The target is a CDI immunity protein domain-containing protein from Finegoldia.

Target sequence: MSKFMILPIYYIHNKTTNKGEKTMRDLKIRDEQLLEEALKNNVEGFFQDLQKAFDYGSEDYDEDYFITDDIFDIKVLSDLNKTFFGACYQIAFGGPNIYINTYDNVVEGYWGGTKIIENLEYYLDSLGLDDKFELLETLDDYIEELFECR

Starting minibinder sequence: MAIENPEIEVEVSSDDPDILYIVIIMRDLDNPDPRAYVELDITLEKEDGEWQPRSILEITVIDAEYLSDADELVDLLQ

Folding the sequences together gives this model.
Amino acid sequence: MSKFMILPIYYIHNKTTNKGEKTMRDLKIRDEQLLEEALKNNVEGFFQDLQKAFDYGSEDYDEDYFITDDIFDIKVLSDLNKTFFGACYQIAFGGPNIYINTYDNVVEGYWGGTKIIENLEYYLDSLGLDDKFELLETLDDYIEELFECR
Amino acid sequence: MAIENPEIEVEVSSDDPDILYIVIIMRDLDNPDPRAYVELDITLEKEDGEWQPRSILEITVIDAEYLSDADELVDLLQ
Repeated sequence: MSKFMILPIYYIHNKTTNKGEKTMRDLKIRDEQLLEEALKNNVEGFFQDLQKAFDYGSEDYDEDYFITDDIFDIKVLSDLNKTFFGACYQIAFGGPNIYINTYDNVVEGYWGGTKIIENLEYYLDSLGLDDKFELLETLDDYIEELFECR
Repeated sequence: MAIENPEIEVEVSSDDPDILYIVIIMRDLDNPDPRAYVELDITLEKEDGEWQPRSILEITVIDAEYLSDADELVDLLQ
């Protein structure tokens, strides 16, 4: 939830002349930092879930876990011949809203009026998750199978 | 989920009168979640006096099991 804090302005103390502007900029910087932290935490958590769902040799693998139960929304991009181009997975909902989009190759985060959009492969590499990208491809394949006639 | 009462909305693009947006929504009436539906977004473009679908469809579901219902809906459009 984004809030503006309107502070009583008392200009007798000249030190506070630009206080309102600094406070608004500080809130924007804080909001961006909070969204960055949320993005990192949710993407890392989602990849732990992907390991649980699909990483067959992993200690964390759970044959009874269905990752689609923890995805809030799925948008499939297709053509009229049902060719699958990829999907946009909502991995966090309500505040912030966070998406992994495989057809646009981006990670997206939205919190009030703040947004972060990063190249997917670059972002995963920055988190040390580049070696797990194939788990996301496995998710895409699973969703494609469900879409095409299953 | 049966395709019995789809909701259809049509909007002419404000920027290009030769573009129509069609949104088709099919709701799961047995699920109380207001997001329990399949949404199909189609863009039509007028070419040589006839409306043609663009090749790209956007299909939104709250639950992956609704994807097979979306597949059936796409078949009904053809």

Every structure and outcome here is a computed view of the interface, not a laboratory measurement.

## Candidate 1: L67Y and D71K

Both swaps sit in the binder's helix, where L67 rests against the target's I143, L146 and F147, and D71 forms a salt bridge with target K82. The predicted verdict is a loss, so the starting design remains the template, meaning the best design so far. No reliable pose emerges. Tyrosine may crowd the hydrophobic patch, or lysine may repel K82.

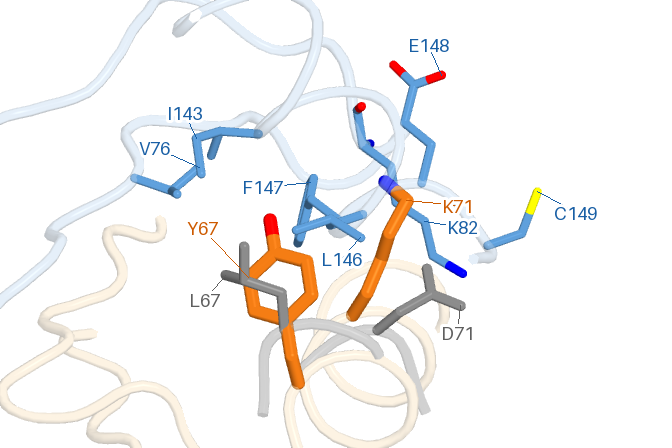
L67Y and D71K on the template's pose near target K82 and F147, with old side chains gray, new ones orange and target residues blue. In every panel, a dashed line is a polar contact in that particular model; only those that persist from model to model count as bonds in the text.

## Candidate 2: L67R and S68A

L67 leaves the same patch, and its helix neighbor S68, which grazes target L146, becomes alanine. All told, this variant is predicted to bind far more weakly. Its placement is uncertain, but burying a charged arginine among nonpolar side chains is a likely cost.

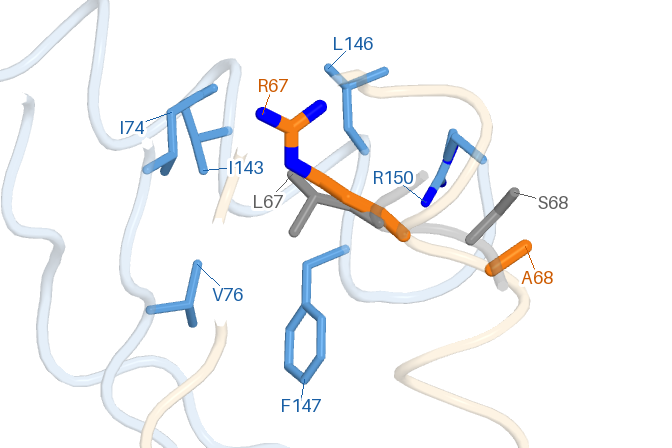
L67R and S68A on the template's pose, beside target I143, L146 and F147.

## Candidate 3: T60D

T60, on the binder's fourth strand, only brushes the target's D73, I74 and K75. Introduce T60D and what you get is a decline in predicted binding. There is no dependable pose to inspect, though the new carboxylate may repel D73.

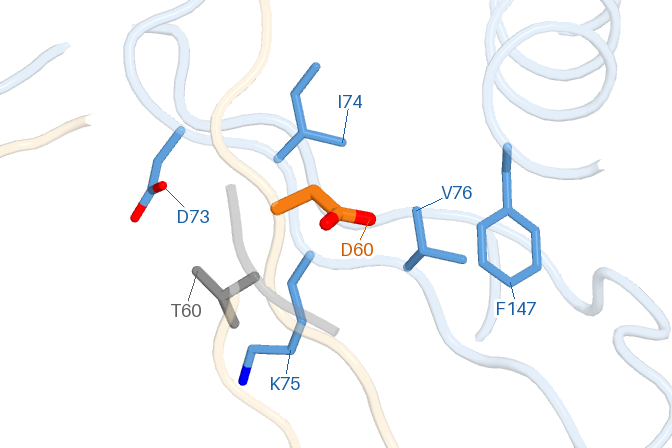
T60D on the template's pose, near target D73, I74 and K75.

## Candidate 4: L57N and D71W

Binder strand residue L57 pairs its backbone with target S78 and leans on target D79 and L80, while D71 holds its salt bridge. Once both swaps are made, the binder is expected to grip far more loosely than the template. The complex is poorly defined. A lost nonpolar contact at 57 or excess bulk at 71 could be responsible.

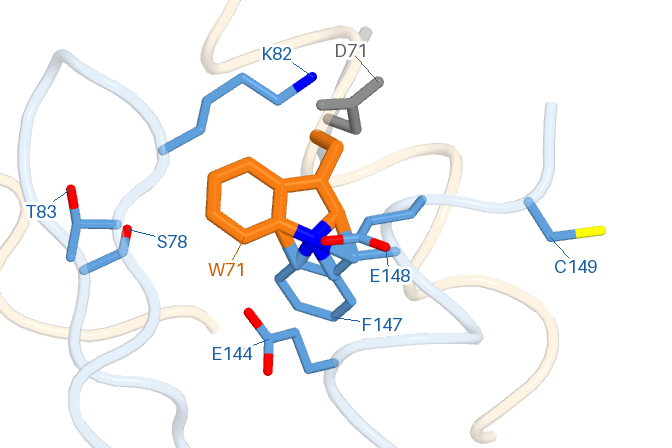
D71W near target K82, F147 and E148.

## Candidate 5: D71S

A small, neutral serine replaces the helix aspartate that pairs with target K82. Carrying D71S, the binder forms a modelled interaction far stronger than the template's, and it becomes the new template.

S71 hydrogen-bonds to K82 and to the backbone of target F147, and also nestles against F147. Elsewhere, binder I59 gains contact with target V76. A compact hydroxyl, able to donate as well as accept hydrogen bonds, seems to suit this spot better than a charge does.

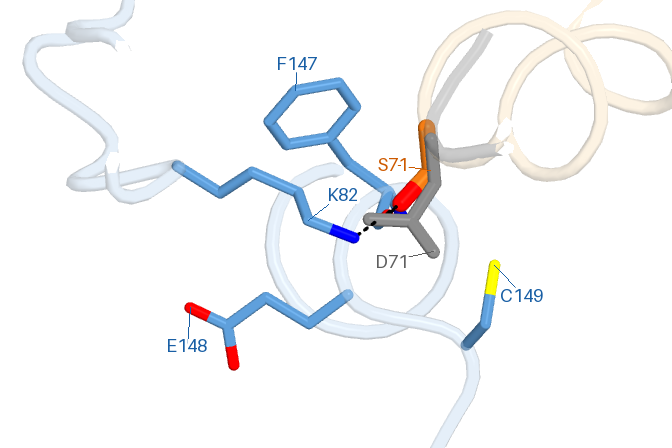
D71S beside target K82 and F147.

## Candidate 6: L67W

Tryptophan replaces the leucine facing target I143, L146 and F147. With L67W, the predicted grip is far worse.

W67 keeps those partners and adds target I74 and V76. However, binder L57, I59 and A64 lose their packing against target L80, V76 and T68, respectively. The large ring probably wedges nearby surfaces apart, so a local gain in contact can cost the wider interface.

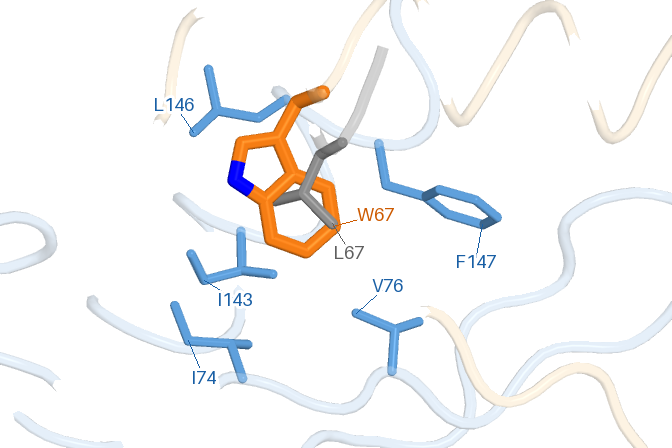
L67W among target I74, V76, I143, L146 and F147.

## Candidate 7: L67R and S71E

These swaps put charges in place of L67, on the hydrophobic patch, and S71, which hydrogen-bonds to target K82 and F147. The computed verdict is a large loss. No trustworthy pose results. Arginine may resist burial, and glutamate cannot donate a hydrogen bond as serine's hydroxyl does.

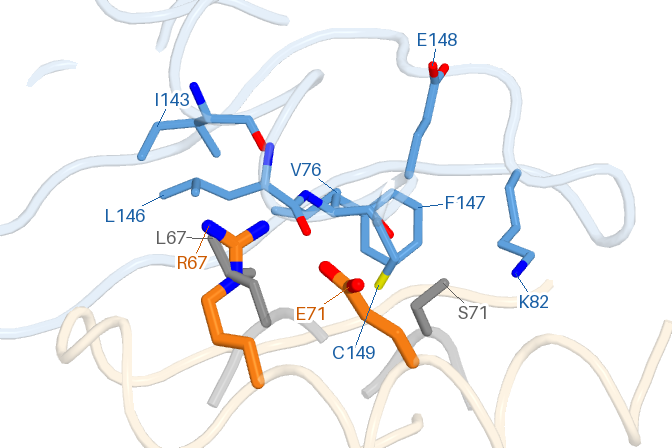
L67R and S71E on the template's pose, near target K82, L146 and F147.

## Candidate 8: I56L and L57I

Binder loop residue I56 touches target L77 and F85, while L57 pairs with target S78 and contacts D79 and L80 beside it. All told, this variant is predicted to bind more strongly, and both swaps join the template.

L56 keeps the old partners and adds D79. I57 retains the backbone bond and the L80 contact, but now rests against S78 instead of D79. Moving the side-chain branches probably refines the fit, although neither swap can be credited alone.

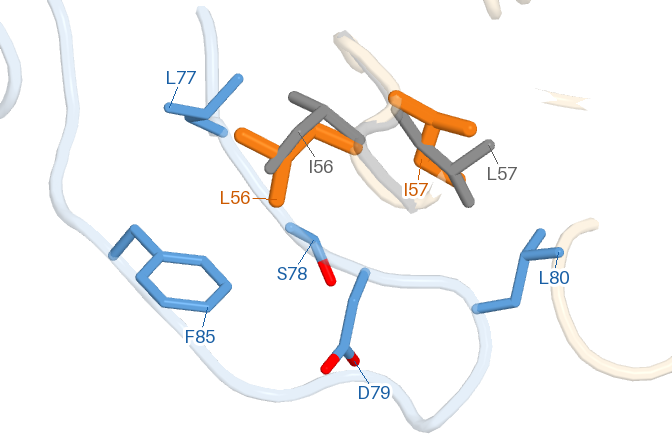
I56L and L57I with target L77, S78, D79, L80 and F85.

## Candidate 9: A64G and S68Y

In the binder's helix, A64 sits against target T68 and S68 skims target L146. Introduce A64G with S68Y and what you get is a steep decline in expected binding. The binder cannot be placed with confidence. Glycine removes a contacting methyl group and may loosen the helix, while tyrosine may be too large.

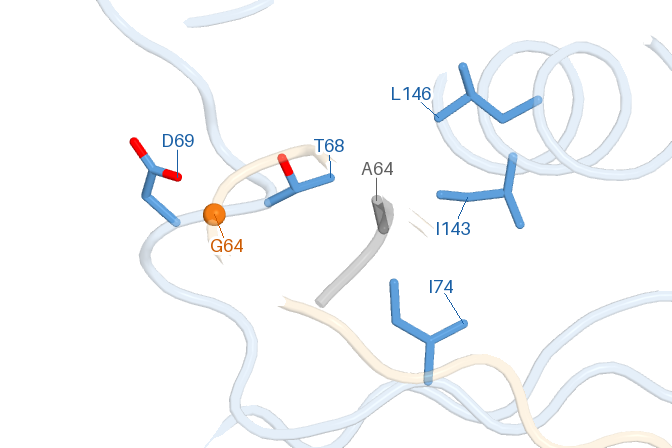
A64G on the template's pose, near target T68 and D69.

## Candidate 10: S68A

This swap removes only the hydroxyl of S68, a residue at the fringe of target L146. Once it is made, the binder is predicted to grip about as tightly as the template, which stays unchanged. A68 touches L146 just as lightly, so the hydroxyl appears dispensable. This also points to L67R as the likelier problem in candidate 2.

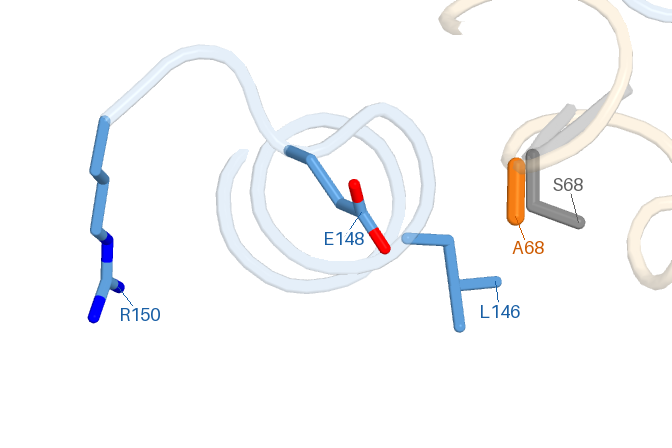
S68A near target L146, E148 and R150.

## Candidate 11: P53M and S68Q

In the template, loop residue P53 makes only glancing contact with target L80, as S68 does with target L146. Carrying both swaps, the binder forms a far weaker predicted interaction.

The binder shifts on the target. M53 finds no steady partner, Q68 grazes target T68 and D69, and binder L56, I57 and I59 each lose some packing. Either a more flexible loop or the longer side chain at 68 might unsettle the strand.

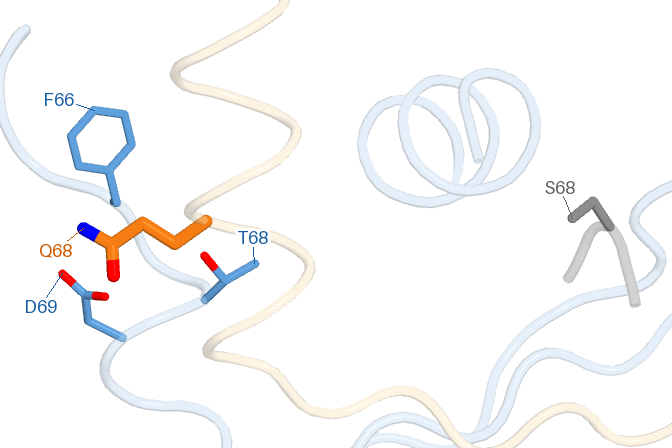
S68Q near target F66, T68 and D69, with the old binder laid onto the new pose.

## Candidate 12: L67R

Arginine now replaces the leucine against target I143, L146 and F147 with no accompanying swap. With L67R, the modelled grip is far worse. Again no reliable pose appears. This swap is enough to do the damage by itself, plausibly because the patch cannot compensate a buried charge.

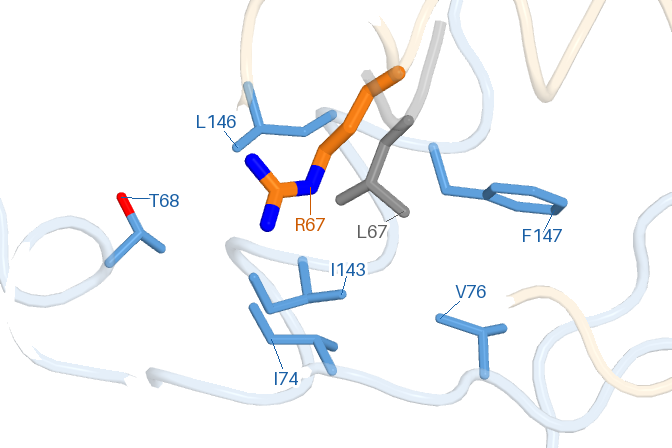
L67R near target I143, L146 and F147.

## Candidate 13: I59F and Q78L

Binder strand residue I59 pairs its backbone with target V76 and contacts both V76 and F147. The binder's last residue, Q78, hydrogen-bonds to the backbone of target L80. The predicted verdict on these swaps is a large loss.

F59 keeps the same partners, but L78 loses the hydrogen bond. Binder I57 and L77 also lose packing against target S78 and L80, respectively. The missing bond, the bulkier ring or both may be to blame.

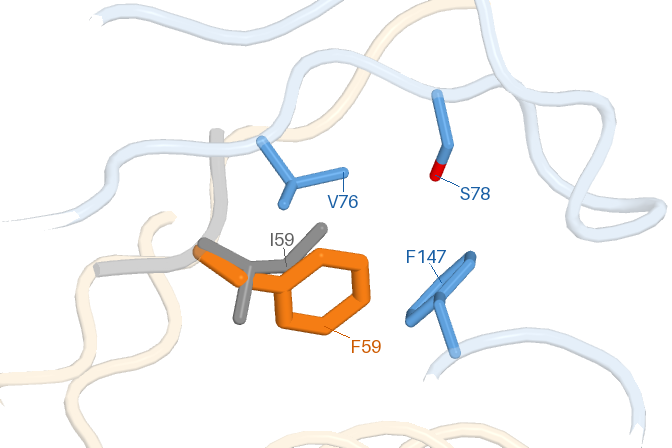
I59F beside target V76, S78 and F147.

## Candidate 14: L56Y and A70Y

Binder L56 lies against target L77, D79 and F85, while helix residue A70 scarcely reaches target F147. All told, this variant is computed to bind far more weakly.

Y56 loses D79 and Y70 has no lasting target contact. Binder P53 gains packing against target L80, but I57 loses it against target S78. Either tyrosine may be too bulky for its site.

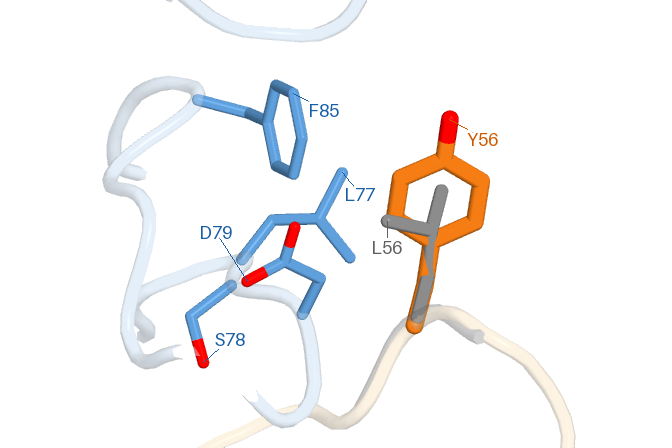
L56Y with target L77, D79 and F85.

## Candidate 15: L56F and L67W

Aromatic rings replace L56, which meets target L77, D79 and F85, and L67, on the hydrophobic patch. With these swaps, the binder is predicted to grip far worse.

F56 loses D79, and W67 again reaches target I74 and V76. Binder Q78 settles against target L80, while S71 loses its packing against target F147. Candidate 6 suggests that L67W could explain the decline, leaving the effect of L56F unresolved.

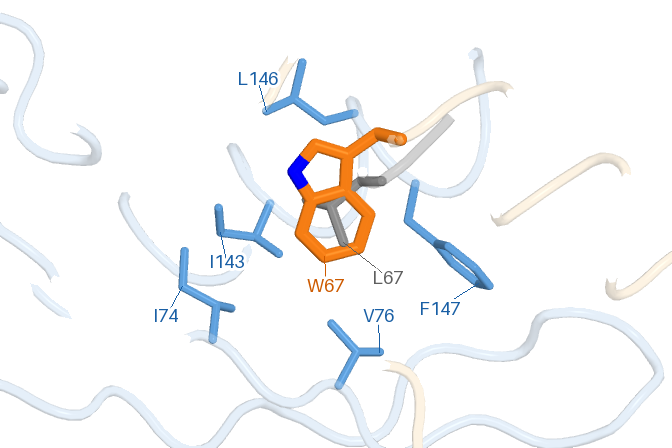
L67W with target I74, V76, I143, L146 and F147.

## Candidate 16: R54P and S68P

Binder loop residue R54 has no stable target contact, and helix residue S68 only brushes target L146. Introduce both prolines and what you get is an improvement in predicted binding, so this candidate becomes the template.

P54 meets target L80, P68 meets target C149 and binder V74 gains target F147, though L56 and I57 give up packing against D79 and S78. Proline offers nonpolar surface and restricts the backbone. Either property may help, and the two swaps cannot be separated.

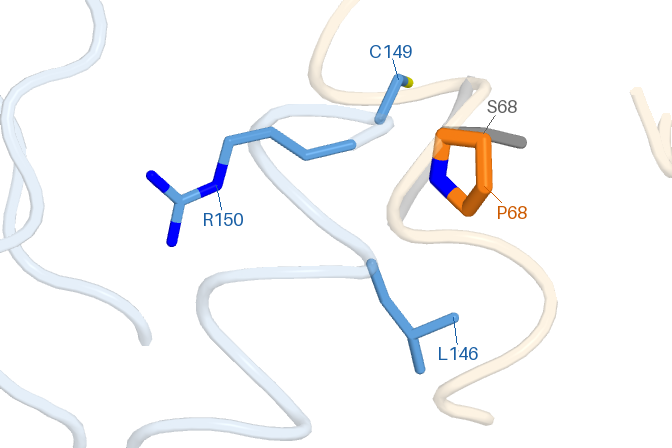
S68P near target L146, C149 and R150.

## What this target wants

The best design overall is candidate 16, which carries R54P, I56L, L57I, S68P and D71S. It has a confidently modelled interface and is predicted to bind far better than the start.

Final sequence: MAIENPEIEVEVSSDDPDILYIVIIMRDLDNPDPRAYVELDITLEKEDGEWQPPSLIEITVIDAEYLPDASELVDLLQ

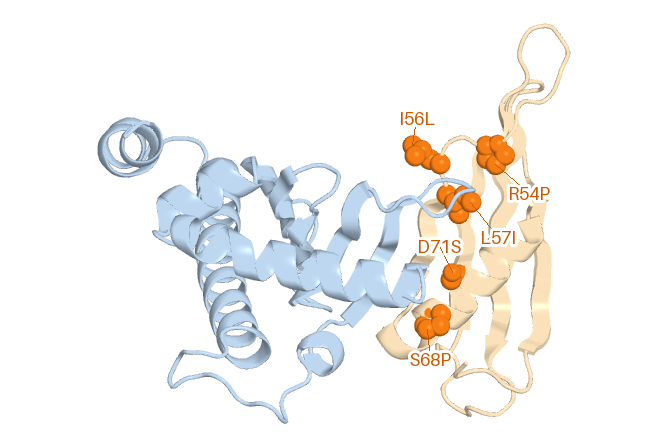
The final complex, with the target pale blue, the binder pale orange and side chains that differ from the start as orange spheres.

The predictions favor a binder strand whose residues 57, 59 and 61 pair backbone to backbone with target S78, V76 and I74, supported by the branched aliphatic side chains of L56, I57 and I59. In the binder's helix, they favor leucine at 67 against target I143 and L146, and serine at 71 to hydrogen-bond with target K82 and F147. Prolines at 54 and 68 are favored as a pair. The best design also keeps A64 against target T68, the salt bridge from D75 to K82, and the hydrogen bond from Q78 to target L80.

The predictions argue most clearly against arginine or tryptophan at binder position 67 and aspartate at 60. Aromatic rings at 56, 59, 68, 70 and 71 also appear in losing candidates, but always beside another swap, so the case against each is less certain.